Reading a nanobody interface on a zinc ribbon domain-containing protein

The target is a zinc ribbon domain-containing protein from Alphaproteobacteria, possibly a single domain of it. The binding site combines a helical stretch with neighbouring loops.

Target sequence: MSLLCQSCGMPFSRSGLAHGHESDGSPSADYCALCYDGGVFLQPAMKRTSMQHLVMHSFEREGWPNAAAWAATRHIAFLKRWRGTKTPQT

Starting nanobody: QVQLQESGGGLVQAGGSLRLSCAASGSTAIPFYTGWYRQAPGKQRELLASILFYGARIYADSVKDRFTISRDNAKNTVYLQINSLKPEDTAVYYCNSEYLGDDDRFESYWGQGTQVTVSS

Predicted starting complex, target first:
């Protein structure tokens, strides 16, 4: 089991973050229920940079300064979902 | 595009409870932010509770012991449980959800509002 969701980068230890499920109903080792269910990503066309922005904007809504939200989302670039599906590099 | 529909409002006696629903249609995406607001006549719109992409919940101090925000992603619905209602809670209650669009822009959507009226 990964310590972080390999799509959004949020830790599974965080309250309210459940594992997603494969098509056979077994829990995903890598992906949270917000990103992945039924063996597919919920937003399959999403780009890595959009995931970074989505999580960053959620942090800002929680009250984080912009610079801190930016810093906390850099690791997303190295997660399993984004290494195997890279398209336009940004 | 995304449409938000509030429901669950109505007339209730003081001390009662309601569960408000904010159902999203037109997308399977999870918003990065959903907030519940209220506006009483002659007053500014007030943020009550919000839920973030990763499930963090934030409450205004005035309501944190009586209101609970929750979410059912399978139904694309965010709920606000409002307990121990007082006449001062009488207002139109609105939900707002914010998404990233296909072009990586913010998209903000509001529901039409649902009336909550608390009688003594």
């Amino acid at each position: 089991m990964s310590l972080l969701c390999q799509s959004c980068g949020m830790p599974f230890s965080r309250s309210g973050l459940a594992h997603g499920h494969e098509s056979d109903g077994s829990p995903s080792a890598d992906y949270c229920a917000l990103c992945y269910d039924g063996g597919v990503f919920l937003q399959p066309a999403m780009k890595r940079t959009s995931m970074q922005h989505l999580v960053m904007h959620s942090f800002e809504r929680e009250g984080w300064p912009n610079a801190a939200a930016w810093a906390a989302t850099r690791h997303i670039a190295f997660l399993k979902r984004w290494r195997g599906t890279k398209t336009p590099q940004t | 595009q995304v449409q938000l529909q509030e429901s669950g409002g109505g007339l209730v006696q003081a001390g009662g409870s309601l569960r408000l629903s904010c159902a999203a249609s037109g997308s399977t995406a999870i918003p990065f932010y959903t907030g519940w607001y209220r506006q009483a006549p002659g007053k500014q719109r007030e943020l009550l509770a919000s839920i973030l992409f990763y499930g963090a919940r934030i409450y205004a101090d005035s309501v944190k012991d009586r209101f609970t925000i929750s979410r059912d992603n399978a139904k694309n619905t965010v709920y606000l449980q409002i307990n121990s209602l007082k006449p001062e809670d009488t207002a139109v209650y609105y939900c707002n959800s914010e998404y990233l669009g296909d072009d990586d822009r913010f998209e903000s959507y509001w529901g039409q509002g649902t009336q909550v009226t608390v009688s003594s």

All structures and binding effects here are inferred by computation, not observed in experiments. Numbering is sequential along each chain, not by an antibody scheme. Each step alters the nanobody and is compared with the reference, the best design so far; only improvements are carried forward.

Step 1. Glu98 in CDR3 forms a salt bridge with target Arg61. What does E98L do?

Result: The variant is a much poorer predicted binder, with no reliable pose. Leucine cannot pair with arginine's positive charge, so the salt bridge probably helps anchor the complex.

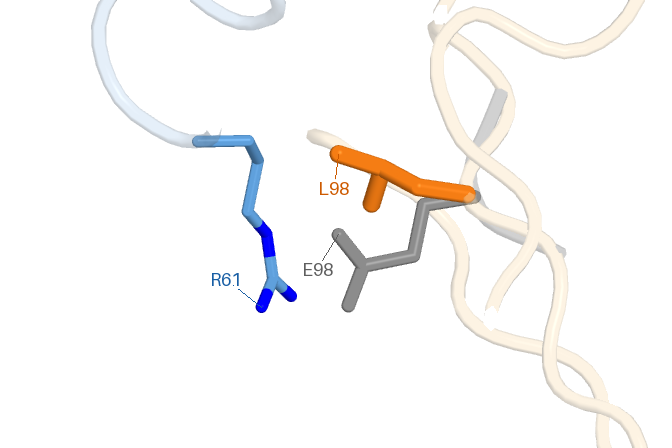
E98L beside target Arg61, overlaid on the earlier pose, with the old side chain gray, the new one orange and the target's residues blue. These views use one predicted model apiece and draw its polar contacts as dashes; a bond that most other predictions lack is treated as absent in the text.

Step 2. Tyr33 in CDR1 lies against target Arg61. What follows from Y33F?

Result: This gives a better predicted binder, which becomes the reference. Phe33 still rests on Arg61, suggesting that the ring suffices, though the contacts do not explain the gain.

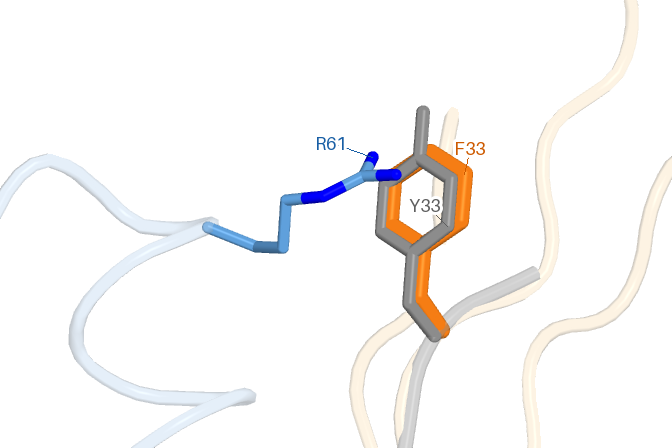
Y33F with target Arg61.

Step 3. Asp104 in CDR3 touches and hydrogen-bonds to target His53. How does D104N fare?

Result: It is a much poorer predicted binder. Asn104 bonds to target Ser50 as well as His53, but backbone hydrogen bonds involving target Leu42, Gln43 and Ser58 disappear elsewhere. The negative charge may matter more than an extra local bond.

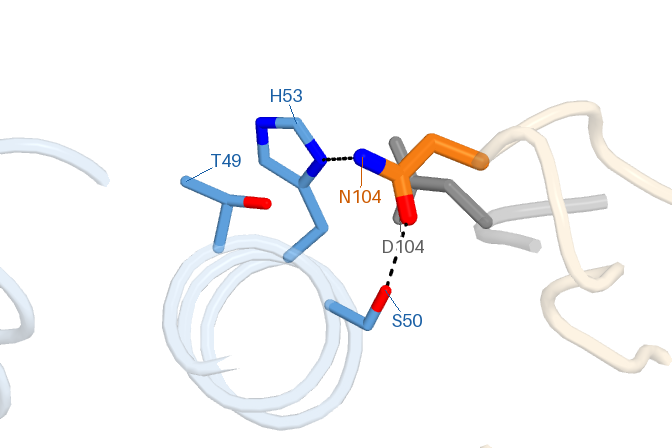
D104N with target Thr49, Ser50 and His53.

Step 4. Asp102 in CDR3 hydrogen-bonds to target Gln43 and touches Ala45. What is the effect of D102I?

Result: A much poorer predicted binder emerges. Ile102 makes no stable contact, and the same backbone bonds vanish as in step 3. Aspartate may help hold the loop in position.

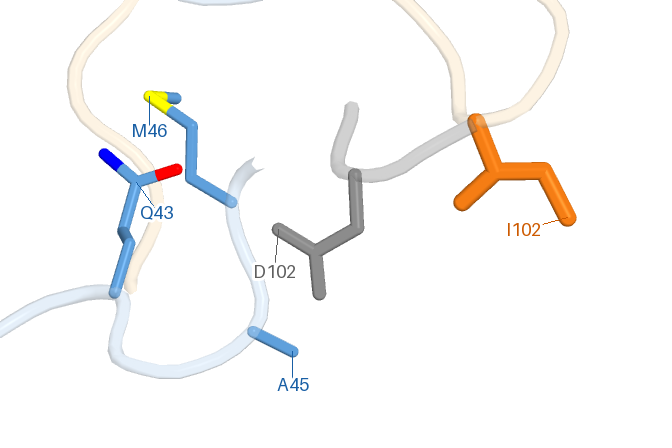
D102I with target Gln43, Ala45 and Met46.

Step 5. Phe33 rests on target Arg61, and Ile58 in CDR2 on target Glu62. What happens with F33Y/I58Y?

Result: The pair makes a much poorer predicted binder. Tyr33 adds a hydrogen bond to Arg61, while Tyr58 finds no lasting partner. Undoing step 2 probably contributes, but the share owed to I58Y is unknown.

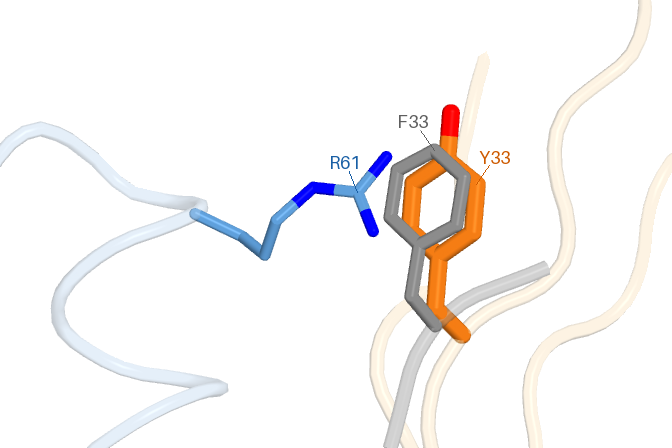
F33Y with target Arg61.

Step 6. Ala29 in CDR1 touches target Gln43. Leu100 in CDR3 contacts target Ser50, His53, Leu54 and His57, and makes a backbone hydrogen bond with Gln43. What does A29S/L100G do?

Result: The variant is a better predicted binder and becomes the reference. Gly100 only grazes the target, and the pose shifts: Ser29 meets target Leu34 and Leu42, binder Phe32 reaches Leu34, and binder Phe53 reaches target Met10. Closer seating on these nonpolar loop residues may explain the gain, but neither substitution can be credited alone.

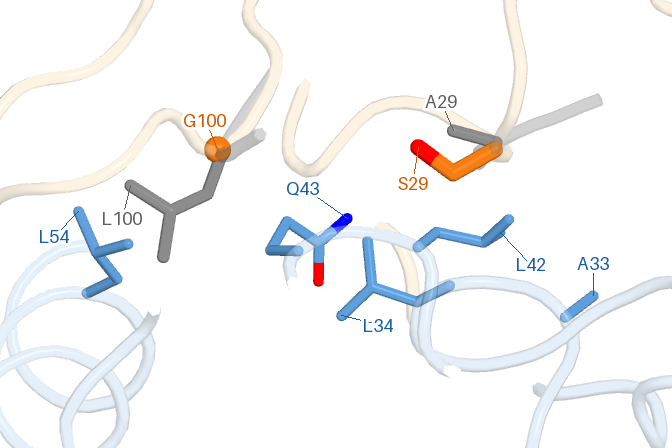
A29S/L100G with target Ala33, Leu34, Leu42, Gln43 and Leu54.

Step 7. Phe32 in CDR1 sits against target Leu34 and Leu54. How does F32Y compare?

Result: It yields a much poorer predicted binder. In a shifted pose, Tyr32 leaves Leu34 and lies along target Leu54, His57, Ser58 and Arg61, bonding to Ser58 through the backbone. The hydroxyl probably fits badly between the leucines.

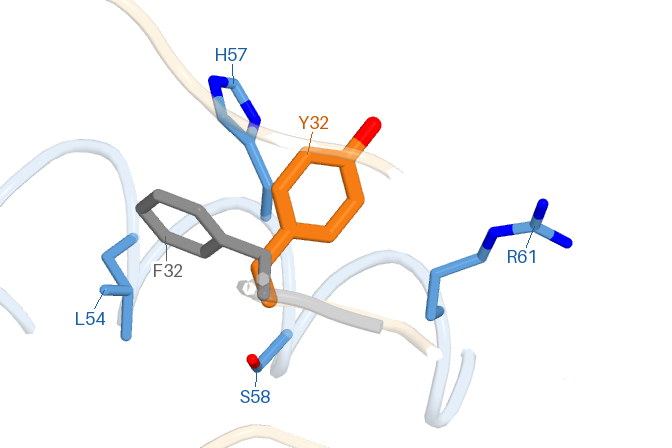
F32Y with target Leu54, His57, Ser58 and Arg61.

Step 8. Ser29 touches target Leu34 and Leu42, while Phe53 in CDR2 nestles among target Cys8, Met10, Leu17, Leu34 and Val55. What comes of S29T/F53L?

Result: Together they give a much poorer predicted binder. The pose moves, Thr29 only brushes target Gln43, and Leu53 keeps Met10 and Val55 while making a backbone bond with target Ser58. Leucine may underfill the pocket, though either substitution could be responsible.

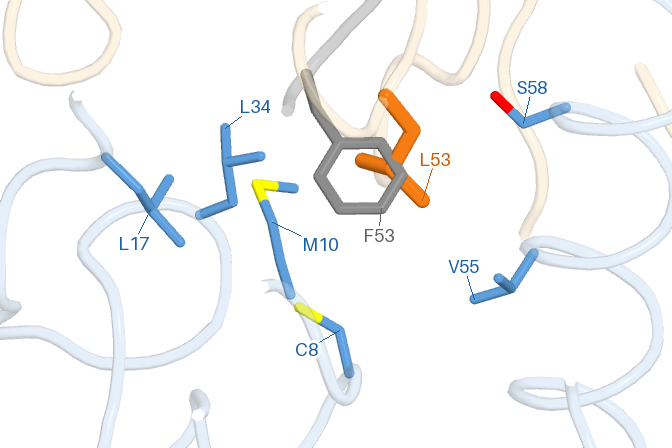
F53L with target Cys8, Met10, Leu17, Leu34, Val55 and Ser58.

Step 9. Phe53 occupies that pocket, whereas Gly100 skims target Gln43 and Leu54. What does F53G/G100F do?

Result: This design is a much poorer predicted binder. Phe100 contacts target Gln43, Met46, Met51 and Leu54, but Gly53 hardly reaches the target. Emptying the pocket is a likely cost; bulk at position 100 could be another.

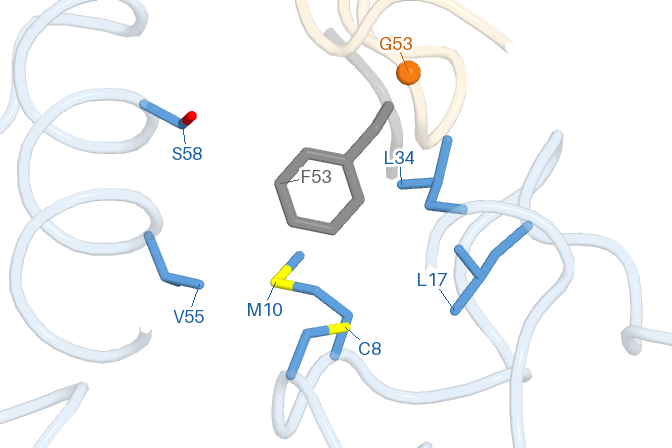
F53G with target Cys8, Met10, Leu17, Leu34, Val55 and Ser58.

Step 10. Ile30 in CDR1 rests on target Ala33 and Leu34. What about I30L?

Result: The swap produces a much poorer predicted binder. Leu30 keeps Leu34 but loses Ala33, and binder Phe106 leaves target His57. Isoleucine's branching near the backbone may suit this spot, though the contact changes are modest for such a drop.

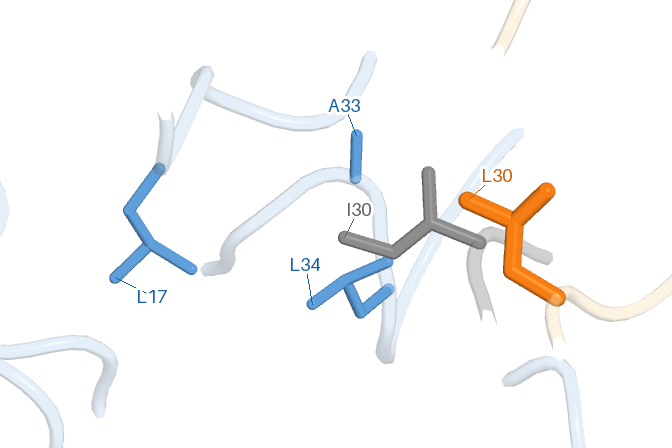
I30L with target Leu17, Ala33 and Leu34.

Step 11. Tyr54 in CDR2 contacts target Met10 and Phe59 and hydrogen-bonds to Glu62. How does Y54K fare?

Result: It is a much poorer predicted binder, although Lys54 keeps both nonpolar partners and forms a salt bridge with Glu62. A flexible, charged chain probably covers methionine and phenylalanine less well than a ring does.

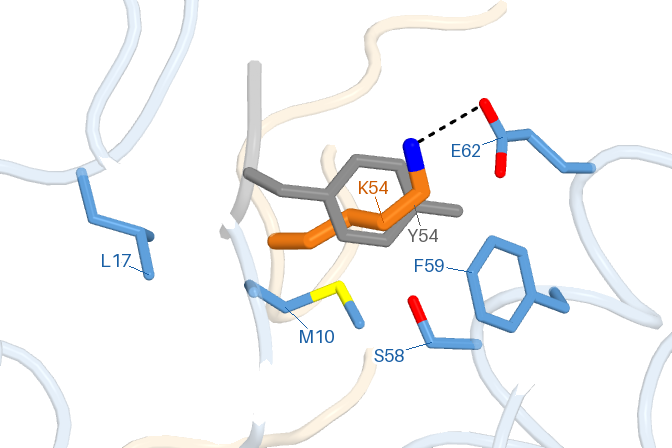
Y54K with target Met10, Leu17, Ser58, Phe59 and Glu62.

Step 12. Phe32 touches target Leu34 and Leu54, and Phe53 fills the pocket around target Met10. What follows from F32L/F53M?

Result: The outcome is a much poorer predicted binder. The pose shifts, both new residues contact only target Leu54, and binder Tyr54 loses target Phe59 and Glu62. Nonpolar character alone seems insufficient, though the two effects cannot be separated.

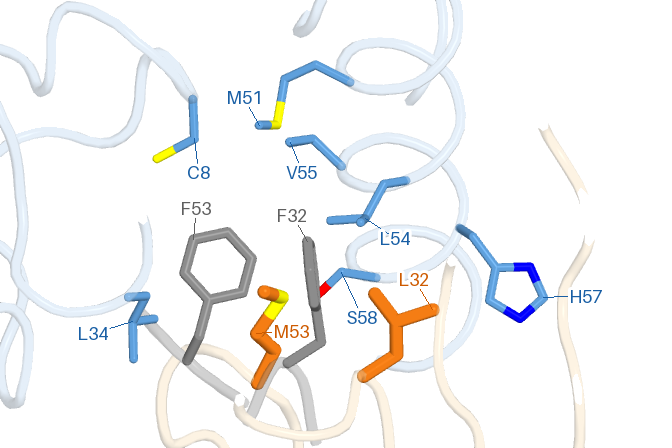
F32L/F53M with target Cys8, Leu34, Met51, Leu54, Val55, His57 and Ser58.

Step 13. Asp102 now only grazes target Ala45 and Met46. What does D102W do?

Result: It makes a much poorer predicted binder. Trp102 touches target Gln43, but binder Ser29, Phe32 and Leu52 each lose a partner. As in step 4, a nonpolar replacement may unsettle the loops.

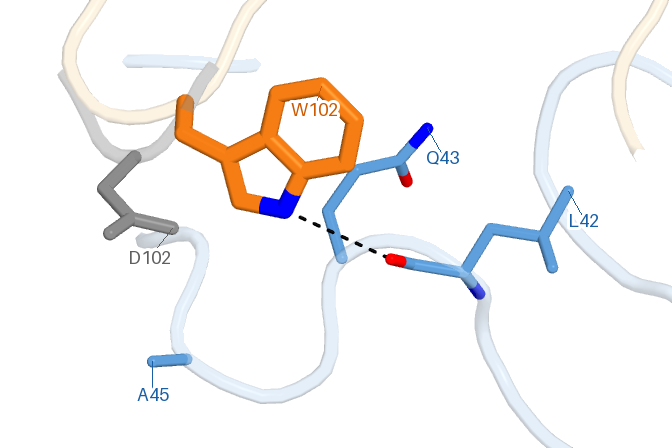
D102W with target Leu42, Gln43 and Ala45.

Step 14. Leu52 in CDR2 lies against target Arg61 and Glu62. What happens with L52D?

Result: The variant is a much poorer predicted binder. Asp52 gains a salt bridge with Arg61 and a hydrogen bond to target Ser58, but the pose shifts and binder Phe53 loses target Cys8 and Met10. The polar bonds apparently do not repay the lost packing.

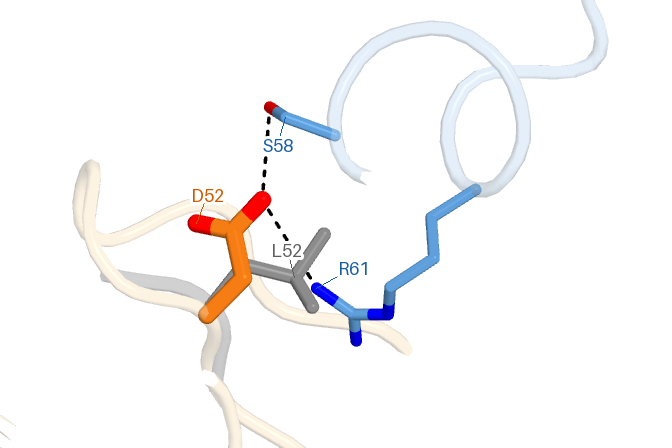
L52D with target Ser58 and Arg61.

Step 15. Starting again from Leu52 on target Arg61 and Glu62, how does L52V compare?

Result: This too is a much poorer predicted binder. Val52 touches only target Ser58, and the shifted pose pulls binder Phe32 off target Leu34. Leucine's reach seems to matter along with its nonpolar character.

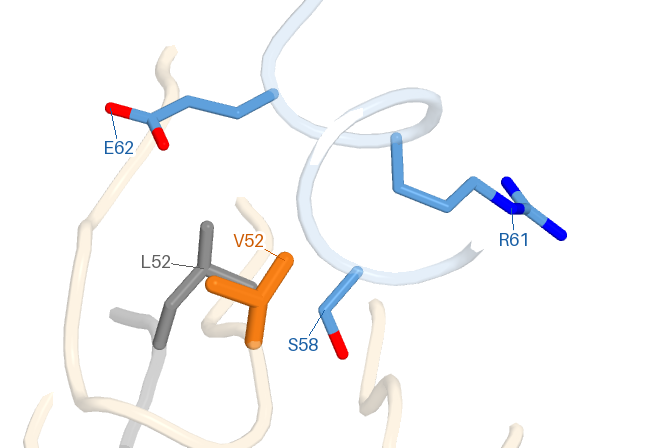
L52V with target Ser58, Arg61 and Glu62.

Step 16. Ser29 contacts target Leu34 and Leu42, and Leu52 contacts target Arg61 and Glu62. What is the effect of S29T/L52N?

Result: A much poorer predicted binder results. Thr29 hydrogen-bonds to the backbone of target Ala33 and Leu34, while Asn52 makes only glancing contact. Losing leucine fits steps 14 and 15, but threonine may contribute.

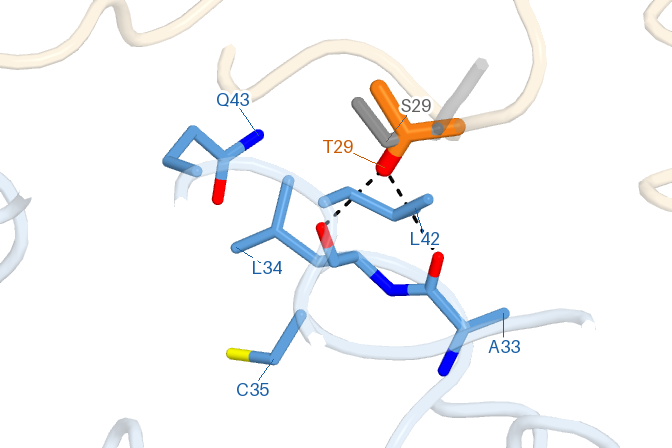
S29T with target Ala33, Leu34, Cys35, Leu42 and Gln43.

Step 17. Ser29 and Phe32 share target Leu34, and also touch target Leu42 and Leu54 respectively. What does S29D/F32Y do?

Result: The combination is a much poorer predicted binder. The pose moves, Asp29 only brushes target Gln43, and Tyr32 settles as in step 7. Since F32Y alone is costly, little can be concluded about aspartate.

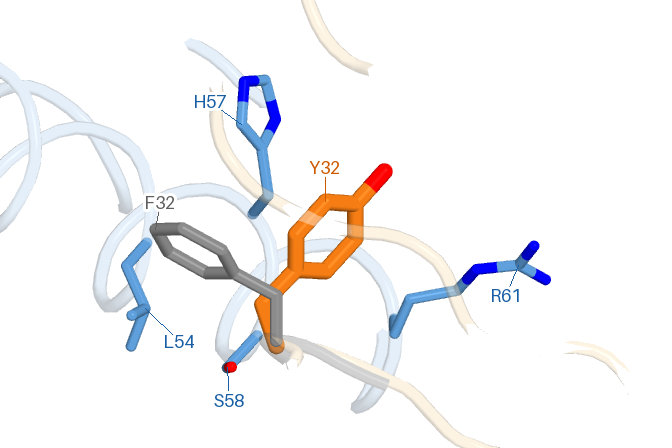
F32Y with target Leu54, His57, Ser58 and Arg61.

Step 18. Ile30 rests on target Ala33 and Leu34. How does I30F fare?

Result: It gives a much poorer predicted binder. Phe30 trades Ala33 for target Leu42, and binder Phe32 loses Leu34. Like step 10, this suggests that isoleucine's particular shape matters.

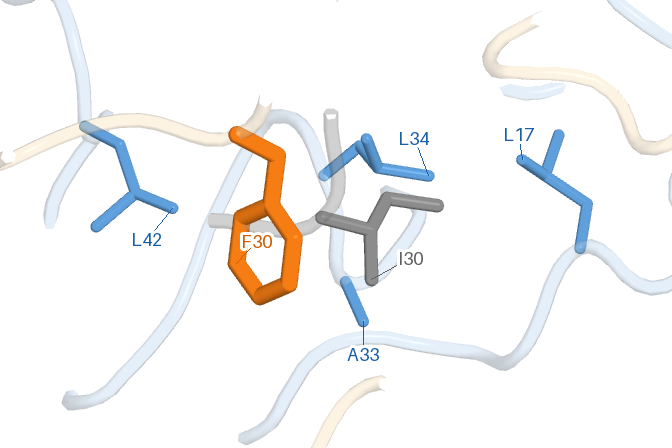
I30F with target Leu17, Ala33, Leu34 and Leu42.

The best design comes from step 6 and carries A29S/Y33F/L100G. It is a much better predicted binder than the start, with a confidently modelled interface.

Final nanobody: QVQLQESGGGLVQAGGSLRLSCAASGSTSIPFFTGWYRQAPGKQRELLASILFYGARIYADSVKDRFTISRDNAKNTVYLQINSLKPEDTAVYYCNSEYGGDDDRFESYWGQGTQVTVSS

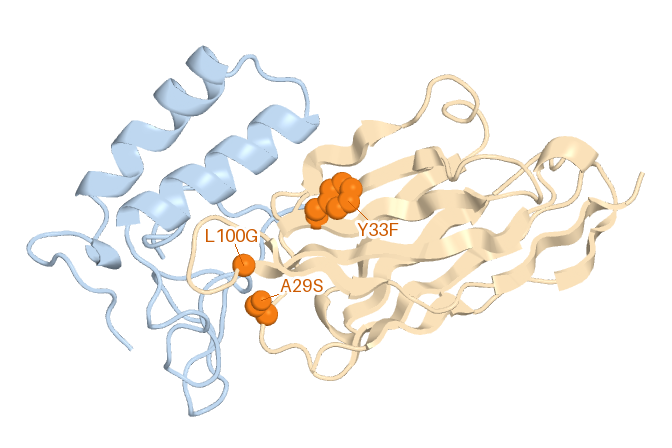
The final complex, with the target pale blue, the binder pale orange and side chains that differ from the start as orange spheres.

What does this target want? The predictions favor closely fitted nonpolar side chains on its hydrophobic patch: binder Ile30 on target Ala33 and Leu34, and Phe32 between target Leu34 and Leu54. Binder Phe53 fills the pocket lined by target Cys8, Met10, Leu17, Leu34 and Val55, though it is never substituted alone. Binder Tyr54 offers a ring to target Met10 and Phe59 and a hydrogen bond to Glu62.

Around target Arg61, the predictions favor the binder's acidic Glu98, aromatic Phe33 and nonpolar Leu52. They also favor Asp104 near target Ser50 and His53, Asp102 over nonpolar alternatives, and small Ser29 and Gly100 as a pair.

They disfavor hydroxyls on the rings at binder positions 32 and 33, reshaping Ile30, shortening or charging Leu52, and neutralizing the CDR3 acids. A new hydrogen bond or salt bridge is no guarantee of better predicted binding, especially when it displaces nonpolar packing.